Biochemist: The target is KHDC1-like protein, with this sequence: MAVGTSALSKEPWWTLPENFHSPMVFHMEEDQEELIFGLDDTYLRCIELHSHTLIQLERCFTATGQTRVTVVGPPMAKQWLLLMFHCVGSQDSKCHARGLKMLERVRSQPLTNDDLVTSVSLPPYTGD

The starting minibinder is: MTEAAKEILRQHRANPFGQGIDYEEMARLYREMTLEEYEMELSYLGRAIGFIEYVAEVSPERRAENLRLKHRMQAKVQALYDAARAA

In silico complex, binder last:
Amino acid sequence: MAVGTSALSKEPWWTLPENFHSPMVFHMEEDQEELIFGLDDTYLRCIELHSHTLIQLERCFTATGQTRVTVVGPPMAKQWLLLMFHCVGSQDSKCHARGLKMLERVRSQPLTNDDLVTSVSLPPYTGD
Amino acid sequence: MTEAAKEILRQHRANPFGQGIDYEEMARLYREMTLEEYEMELSYLGRAIGFIEYVAEVSPERRAENLRLKHRMQAKVQALYDAARAA
Repeated sequence: MAVGTSALSKEPWWTLPENFHSPMVFHMEEDQEELIFGLDDTYLRCIELHSHTLIQLERCFTATGQTRVTVVGPPMAKQWLLLMFHCVGSQDSKCHARGLKMLERVRSQPLTNDDLVTSVSLPPYTGD
Repeated sequence: MTEAAKEILRQHRANPFGQGIDYEEMARLYREMTLEEYEMELSYLGRAIGFIEYVAEVSPERRAENLRLKHRMQAKVQALYDAARAA
């Protein structure tokens, strides 16, 4: 069955071209970028390695200092990162606290298949 | 993180597709890295090659040149890593 529930394969994810087909692209404010990736991108490589992704950061030379972020990788890995980014930026205190725990987790050790599968369950009605 | 690894990271951030990177300077920096840093660089290079192949919006000529450089760096880091592990 090619349609498994596993978030990660035993092969390096970048050997599967399908993991590059739907890049996640968005803009991030400078202070959020620094919070997540650290000064001088100190945490960038460990976050990439541990989240099973590649994260391209392209500085936009605008007055606001935004950075264009492109993420490629397995779909559930991208979804996990998107949730973490959203939660870190949330004004809701429980969501924000969850985001900081996710950030601390991914900075320190590799995400497992269980981490990805458990954390990316979405409520059916979050689109309000 | 070694000073060499910090400079490697700066070079990759400034030149995400490899354009503008001086291979000989990178090869010198690679010699100063740790085993852990080689593992991280090999992982990054594998991912970056895929990004250049499938995502980067560059001309076919630019893509081929960028891939050639990334494969050359990958081969160098792999050799250094293998030698360091065997010691």

Structural biologist: All the structures and outcomes here are computed predictions of the binding interface, not measurements.

Biochemist: The first step is A48M. Does this variant hold onto the target as well as the starting design?

Structural biologist: Yes, and it is predicted to hold on better. The binder's Ala48, in helix 3, only grazes the target's Leu54, whereas methionine packs against it. The longer nonpolar side chain probably fills a gap. Although binder Leu9 loses contact with target Asp41, A48M is carried forward.

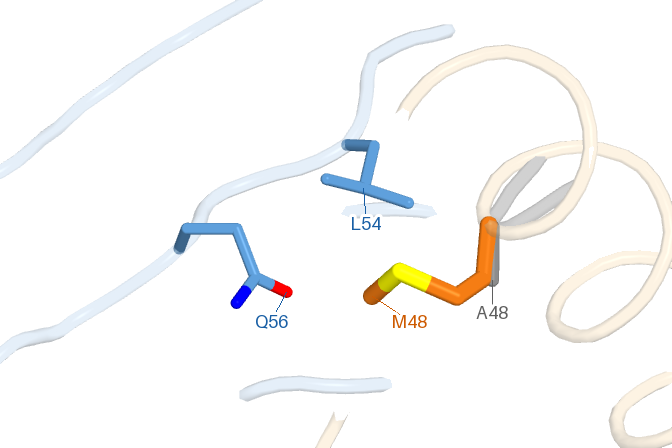
A48M, with the old side chain gray, the new one orange, and target Leu54 and Gln56 blue. The close-ups each come from a single predicted structure, whose polar contacts are dashed; some don't hold up in repeat predictions, and the text doesn't count them.

Biochemist: What consequence does Y44E+R47F+F51I have for binding?

Structural biologist: Predicted binding becomes far weaker, with no reliable bound arrangement. Before these helix 3 swaps, Tyr44 rests on target Arg45, and Phe51 on target Leu54, Gln56, Thr70 and Val72. Binder Arg47 lies against target Trp13, Trp14 and Leu54, forms a salt bridge with Glu48 and hydrogen-bonds to the Thr53 backbone. Any of the swaps could be responsible, and none is kept.

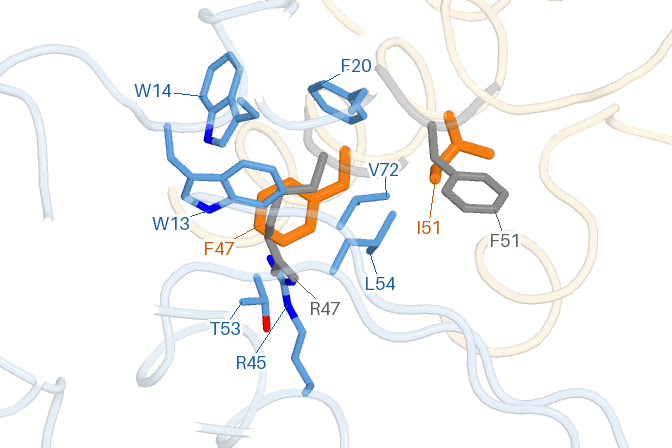
R47F and F51I, with target residues including Trp13, Trp14, Leu54 and Val72.

Biochemist: What is the expected effect of L9Q+S43D+V55F?

Structural biologist: It is expected to diminish binding. In helix 1, Gln9 keeps leucine's contact with target Arg45 and adds a hydrogen bond to the Asp41 backbone. Binder Asp43, like serine, only brushes target Trp14 and Leu49. Binder Phe55 keeps valine's contacts with target Phe20 and Pro23 and adds Thr70, which binder Phe51 trades for Phe20. These contacts don't clearly explain the loss, and the set is dropped.

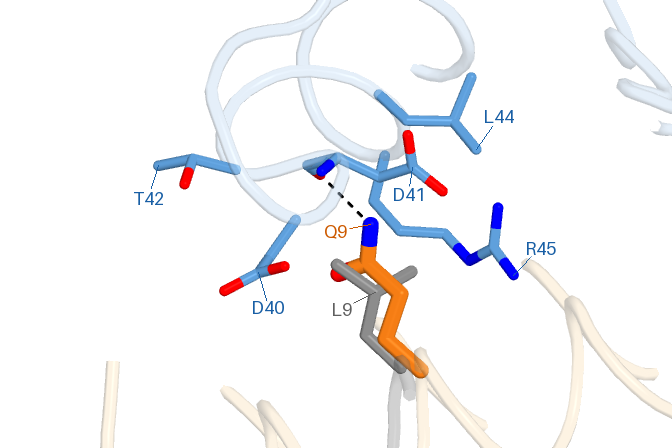
L9Q near target Asp40, Asp41 and Arg45.

Biochemist: Does M48H bind more poorly or more strongly than the best design so far?

Structural biologist: More poorly, the prediction says. Histidine still sits against target Leu54 and even gains a hydrogen bond to Gln56. A flexible, nonpolar chain may suit that leucine better than a polar ring, which is costly to take out of water. Met48 stays.

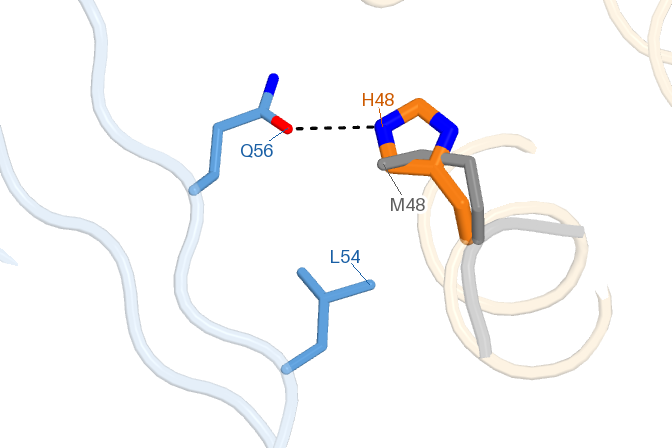
M48H beside target Leu54 and Gln56.

Biochemist: Would you call R47Y affinity-enhancing, affinity-reducing or neutral?

Structural biologist: Strongly affinity-reducing, as modelled. Tyrosine preserves the packing against target Trp13, Trp14 and Leu54 but loses the Glu48 salt bridge and the Thr53 backbone bond. It seems to offer too little in return, even though binder Tyr44 now reaches target Leu54. The swap is discarded.

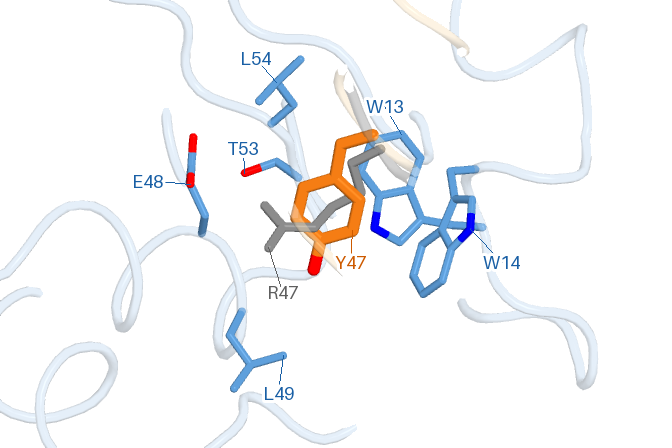
R47Y among target Trp13, Trp14, Glu48, Thr53 and Leu54.

Biochemist: With L9K+S43F+Y54F, does the binder hold on as well as before?

Structural biologist: No, its predicted hold is far weaker. Lys9 exchanges packing on target Arg45 for a hydrogen bond to the Asp41 backbone. Binder Phe43 settles against target Trp14 and Leu49, and binder Phe54 keeps tyrosine's contacts with target Pro17 and Phe20. Meanwhile, binder Arg13 loses its salt bridge to target Glu33 and its bond to the Leu57 backbone. That may contribute, but no single swap can be blamed, and all are dropped.

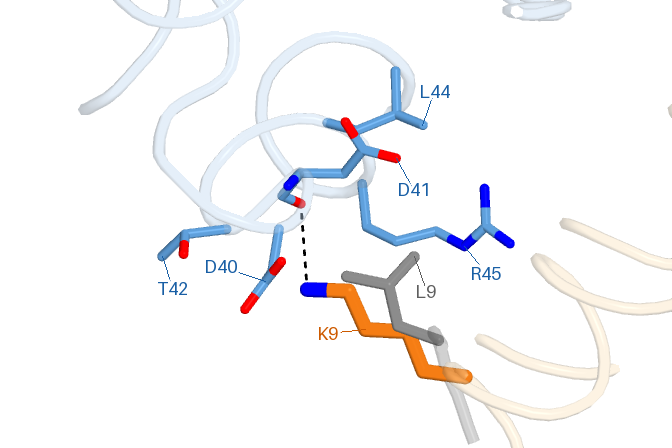
L9K near target Asp41 and Arg45.

Biochemist: What does M40D do to binding?

Structural biologist: Computed binding becomes weaker, so the design is unchanged. Met40, in helix 3, skims target Arg45 and Leu49, while aspartate skims only Arg45. The cost may lie elsewhere: binder Arg13 loses its salt bridges to target Glu33 and Asp41 and its Leu57 backbone bond, and ends up near the like-charged Arg45.

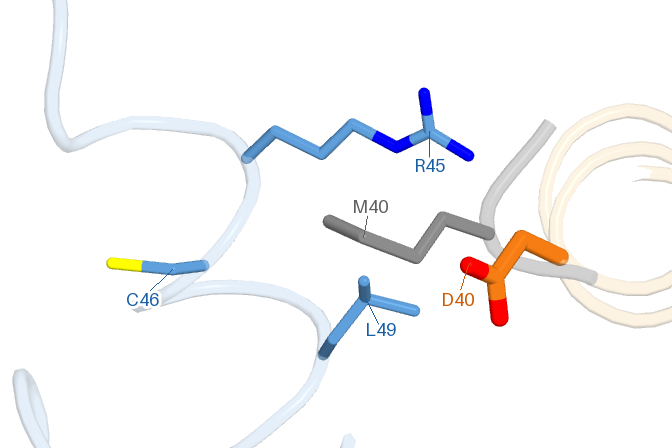
M40D beside target Arg45, Cys46 and Leu49.

Biochemist: And what should I expect from M40E?

Structural biologist: Essentially no effect on predicted binding, so it isn't adopted. Glu40 packs against target Leu49, and binder Arg10 gains a hydrogen bond to the backbone of target Asp40. However, binder Leu9 leaves target Arg45, while binder Arg13 moves against that positive residue and loses its salt bridges. The gains and losses may cancel.

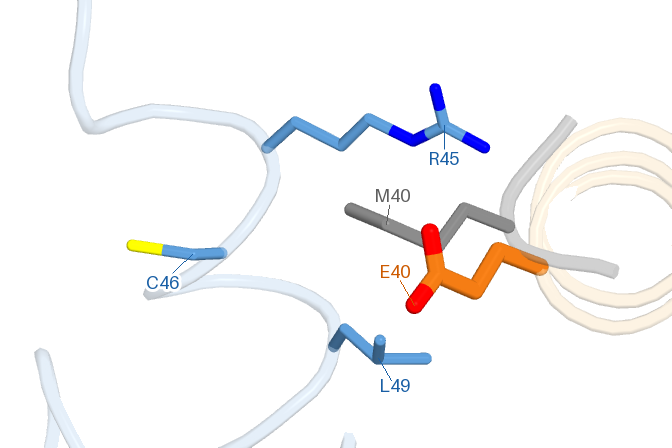
M40E beside target Arg45, Cys46 and Leu49.

Biochemist: Is M1I+M40R+Y44S a stronger or poorer binder than the best design so far?

Structural biologist: Far poorer in the prediction, which cannot place it on the target with confidence. Binder Met1 has no steady contact to lose. Arg40 could put positive charge near target Arg45, and Ser44 removes the ring that rests on it. Either is a plausible cause, and the set is rejected.

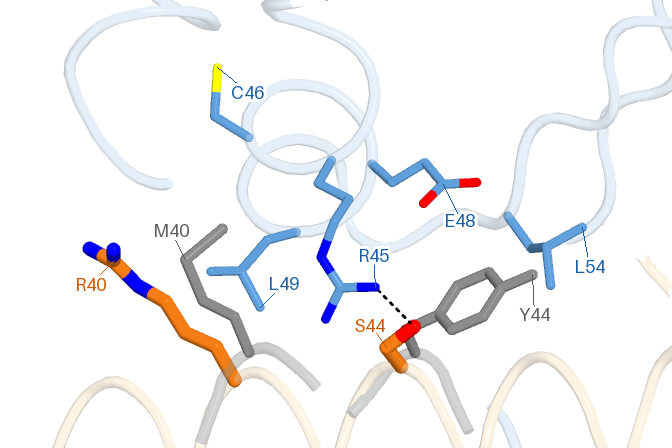
M40R and Y44S, with target residues including Arg45, Glu48 and Leu49.

Biochemist: How would you categorise S43Y?

Structural biologist: As sharply reducing predicted affinity, with no dependable complex. Ser43, in helix 3, lightly touches target Trp14 and Leu49. Tyrosine may be too bulky there, though phenylalanine does find room in the earlier combination, so crowding is only a guess. Serine stays.

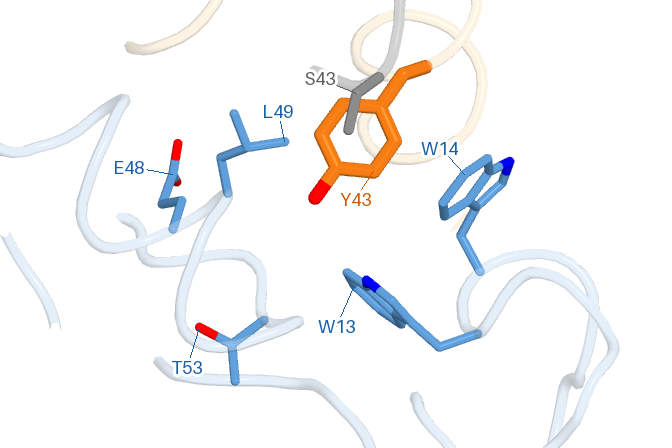
S43Y near target Trp13, Trp14 and Leu49.

Biochemist: Does the V55K variant hold onto the target as well?

Structural biologist: Yes, about as well, by prediction. Val55, in helix 3, contacts target Phe20 and Pro23, and lysine keeps only Pro23. Other packing may compensate: binder Met40 reaches target Cys46, binder Tyr44 reaches target Leu54, and binder Phe51 shifts from target Thr70 to Phe20. With no clear gain, valine remains.

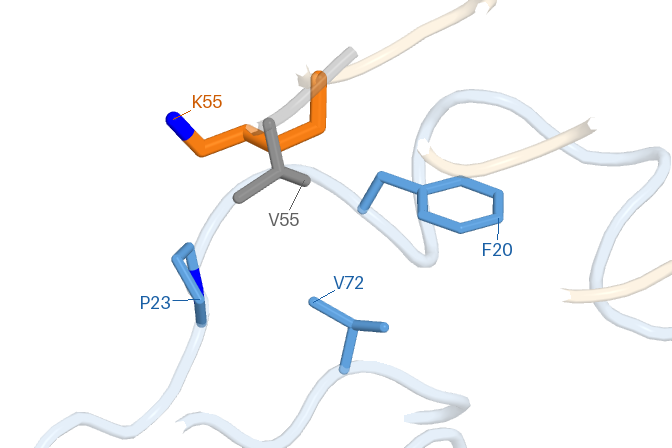
V55K beside target Phe20, Pro23 and Val72.

Biochemist: What is the consequence of M40I?

Structural biologist: Modelled binding is about unchanged. Isoleucine packs against target Arg45, where methionine only grazes Arg45 and Leu49. That contact apparently adds little, and the swap isn't kept.

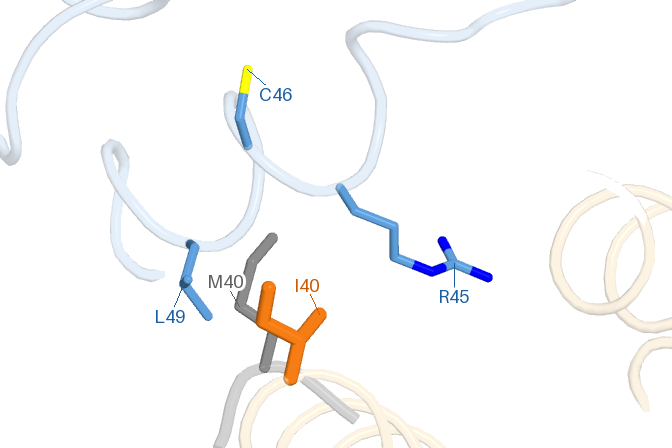
M40I beside target Arg45, Cys46 and Leu49.

Biochemist: What effect is expected from L9Q alone?

Structural biologist: It is expected to enhance binding. Glutamine lies against target Arg45 just as leucine does, so the contacts don't explain the gain, although an amide may be more at home on this charged patch. The earlier loss with L9Q therefore probably involves its companion swaps. The best design so far now carries L9Q+A48M.

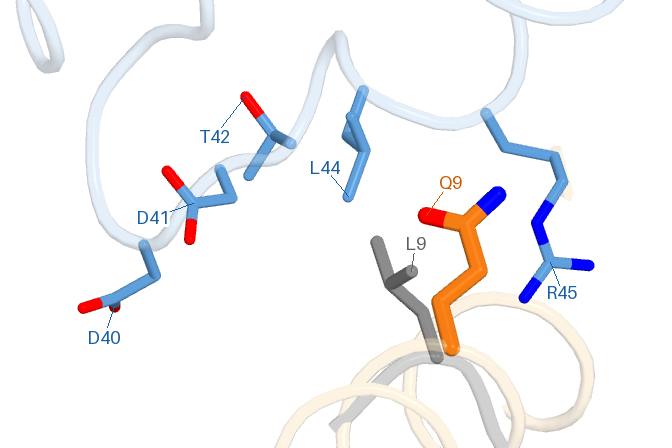
L9Q near target Asp40, Asp41 and Arg45.

Biochemist: Against that design, does Q9W+Y44E+R47F bind more strongly or more poorly?

Structural biologist: Far more poorly, as computed, and no trustworthy bound structure emerges. The swaps replace Gln9 and Tyr44, both resting on target Arg45, along with Arg47 and its polar links to target Glu48 and Thr53. Y44E+R47F has now appeared in two large losses, but its parts can't be separated. Nothing is carried forward.

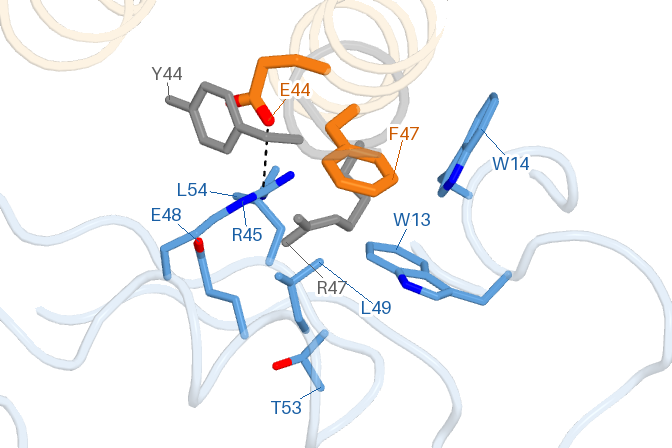
R47F and Y44E, with target residues including Trp13, Trp14, Arg45 and Glu48.

Biochemist: Which category does H12Q+M40D+R47W fall into?

Structural biologist: Affinity-enhancing, according to the prediction. Trp47 gives up arginine's salt bridge and hydrogen bond, but its broad ring covers target Arg45, Glu48 and Leu49 as well as Trp13, Trp14 and Leu54. In helix 1, Gln12 hydrogen-bonds to target Arg45, which histidine hardly reaches. Binder Asp40 rests on target Leu49, as methionine does in the preceding design.

Elsewhere, binder Met48 gains target Gln56, and binder Arg13 trades its salt bridge with target Asp41 for a bond to the target's Asp40 backbone and packing on Leu44. Wider packing may repay the lost charge pairs, but no swap can take sole credit. All three are kept, including M40D, which is unfavorable alone in the earlier design.

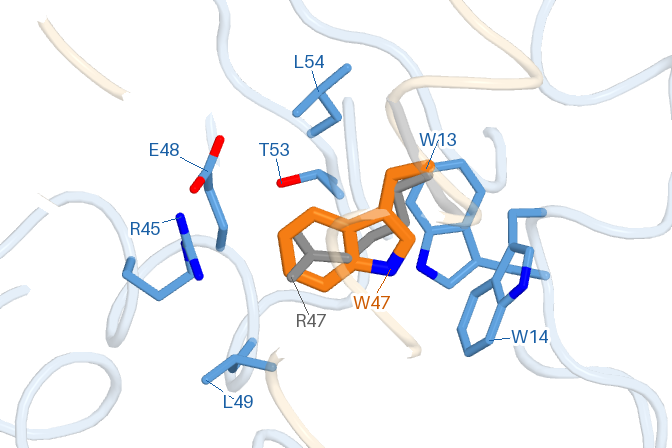
R47W among target Trp13, Trp14, Arg45, Glu48, Leu49 and Leu54.

Biochemist: Does the binder hold on as well after R13N+E41K+Y44I?

Structural biologist: No, it is predicted to hold on far less well, with no settled position. Asn13 may be too short for arginine's contacts with target Asp40, Asp41 and Leu44. Binder Glu41 forms a salt bridge with target Arg45, which lysine would tend to repel, and Ile44 removes the ring lying against that same arginine. Their shares are unknown, and the set is dropped.

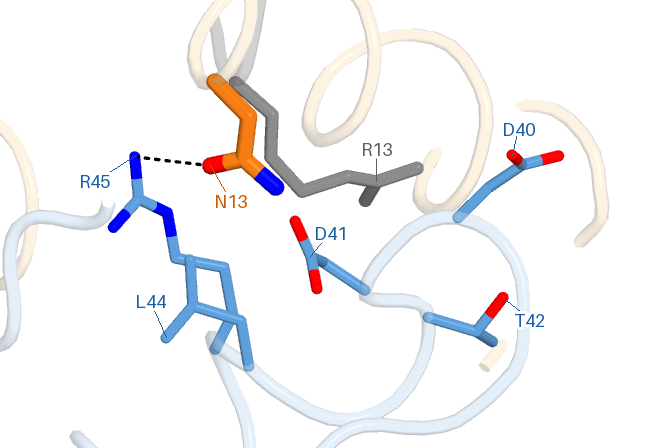
R13N near target Asp40, Asp41 and Leu44.

Biochemist: What happens to binding with W47L?

Structural biologist: It becomes far weaker in the prediction, leaving no convincing complex. Leucine is hydrophobic too, but probably too small to span the target surface from Trp13 and Trp14 to Arg45 and Leu49. This single swap shows how much the design depends on Trp47, which stays.

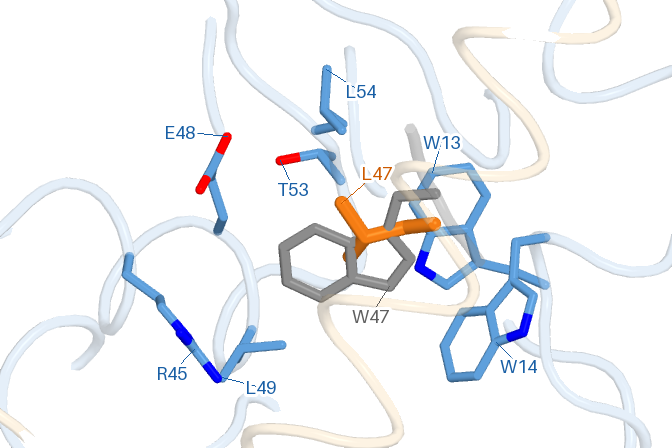
W47L among target Trp13, Trp14, Arg45, Leu49 and Leu54.

Biochemist: What is the expected effect of E41Q+G46I+M48Q?

Structural biologist: It is expected to diminish binding greatly, and the binder's placement becomes uncertain. Gln41 lacks the charge that pairs with target Arg45. Ile46 adds bulk where glycine just brushes target Trp14, and Gln48 puts a polar group where methionine meets target Leu54 and Gln56. Each could hurt, and none is retained.

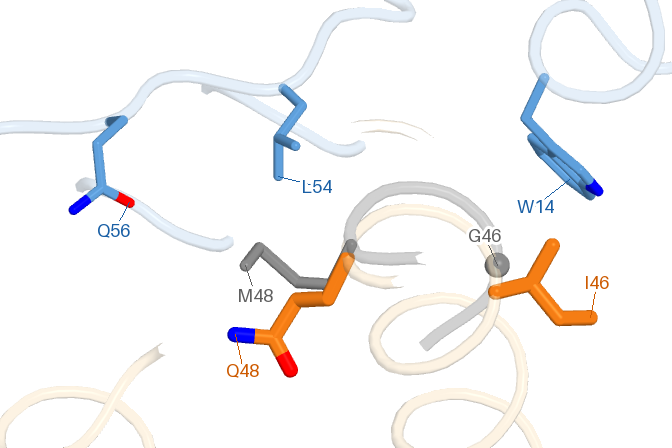
M48Q and G46I, with target Trp14, Leu54 and Gln56.

Biochemist: Does Q9E+Q12W+G46F bind more poorly or more strongly than the best design so far?

Structural biologist: Far more poorly, as modelled, without a reliable bound structure. Glu9 might seem a good partner for target Arg45, where glutamine packs. But Trp12 replaces the amide that hydrogen-bonds to that arginine, and Phe46 may crowd target Trp14. The cause can't be isolated, and the swaps are set aside.

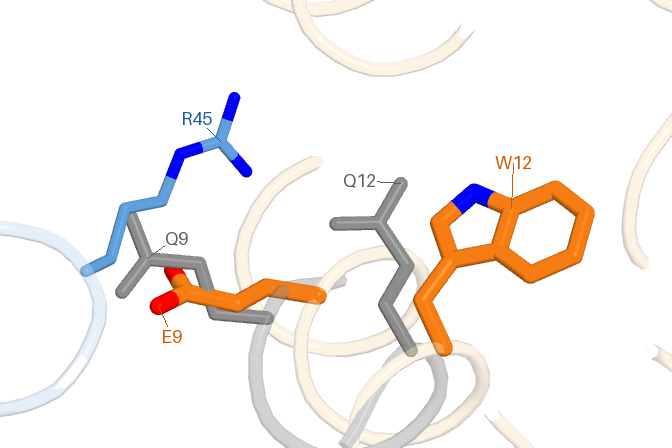
Q9E and Q12W beside target Arg45.

Biochemist: Which design comes out best overall?

Structural biologist: The one carrying L9Q+H12Q+M40D+R47W+A48M. It is predicted to bind far better than the start, with a confidently modelled interface. Its sequence is: MTEAAKEIQRQQRANPFGQGIDYEEMARLYREMTLEEYEDELSYLGWMIGFIEYVAEVSPERRAENLRLKHRMQAKVQALYDAARAA

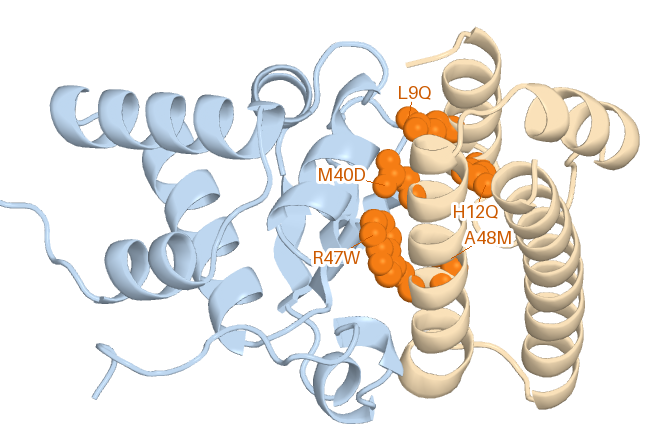
The whole final complex, with the target pale blue, the binder pale orange and side chains that differ from the start as orange spheres.

Biochemist: So what does this target want from a binder?

Structural biologist: The predictions favor broad packing from helix 3. At binder position 47, tryptophan covers the patch around target Trp13, Trp14 and Leu54. Arginine is workable there with its polar contacts, while tyrosine and leucine fare badly. Position 48 favors methionine over alanine or histidine against target Leu54. Binder Phe51, Tyr54 and Val55 extend the packing toward target Val72, Pro17, Phe20 and Pro23.

The other focus is target Arg45, surrounded by the binder's amides at 9 and 12, an acid at 41 and an aromatic ring at 44, while binder Arg13 holds the neighboring loop. Binder positions 40 and 55 tolerate some variety, depending on context.

The predictions argue against tyrosine at binder position 43. More tentatively, since those swaps come in groups, they also disfavor bulk at 46, losing the ring at 44, and positive charge at 40 or 41 near target Arg45.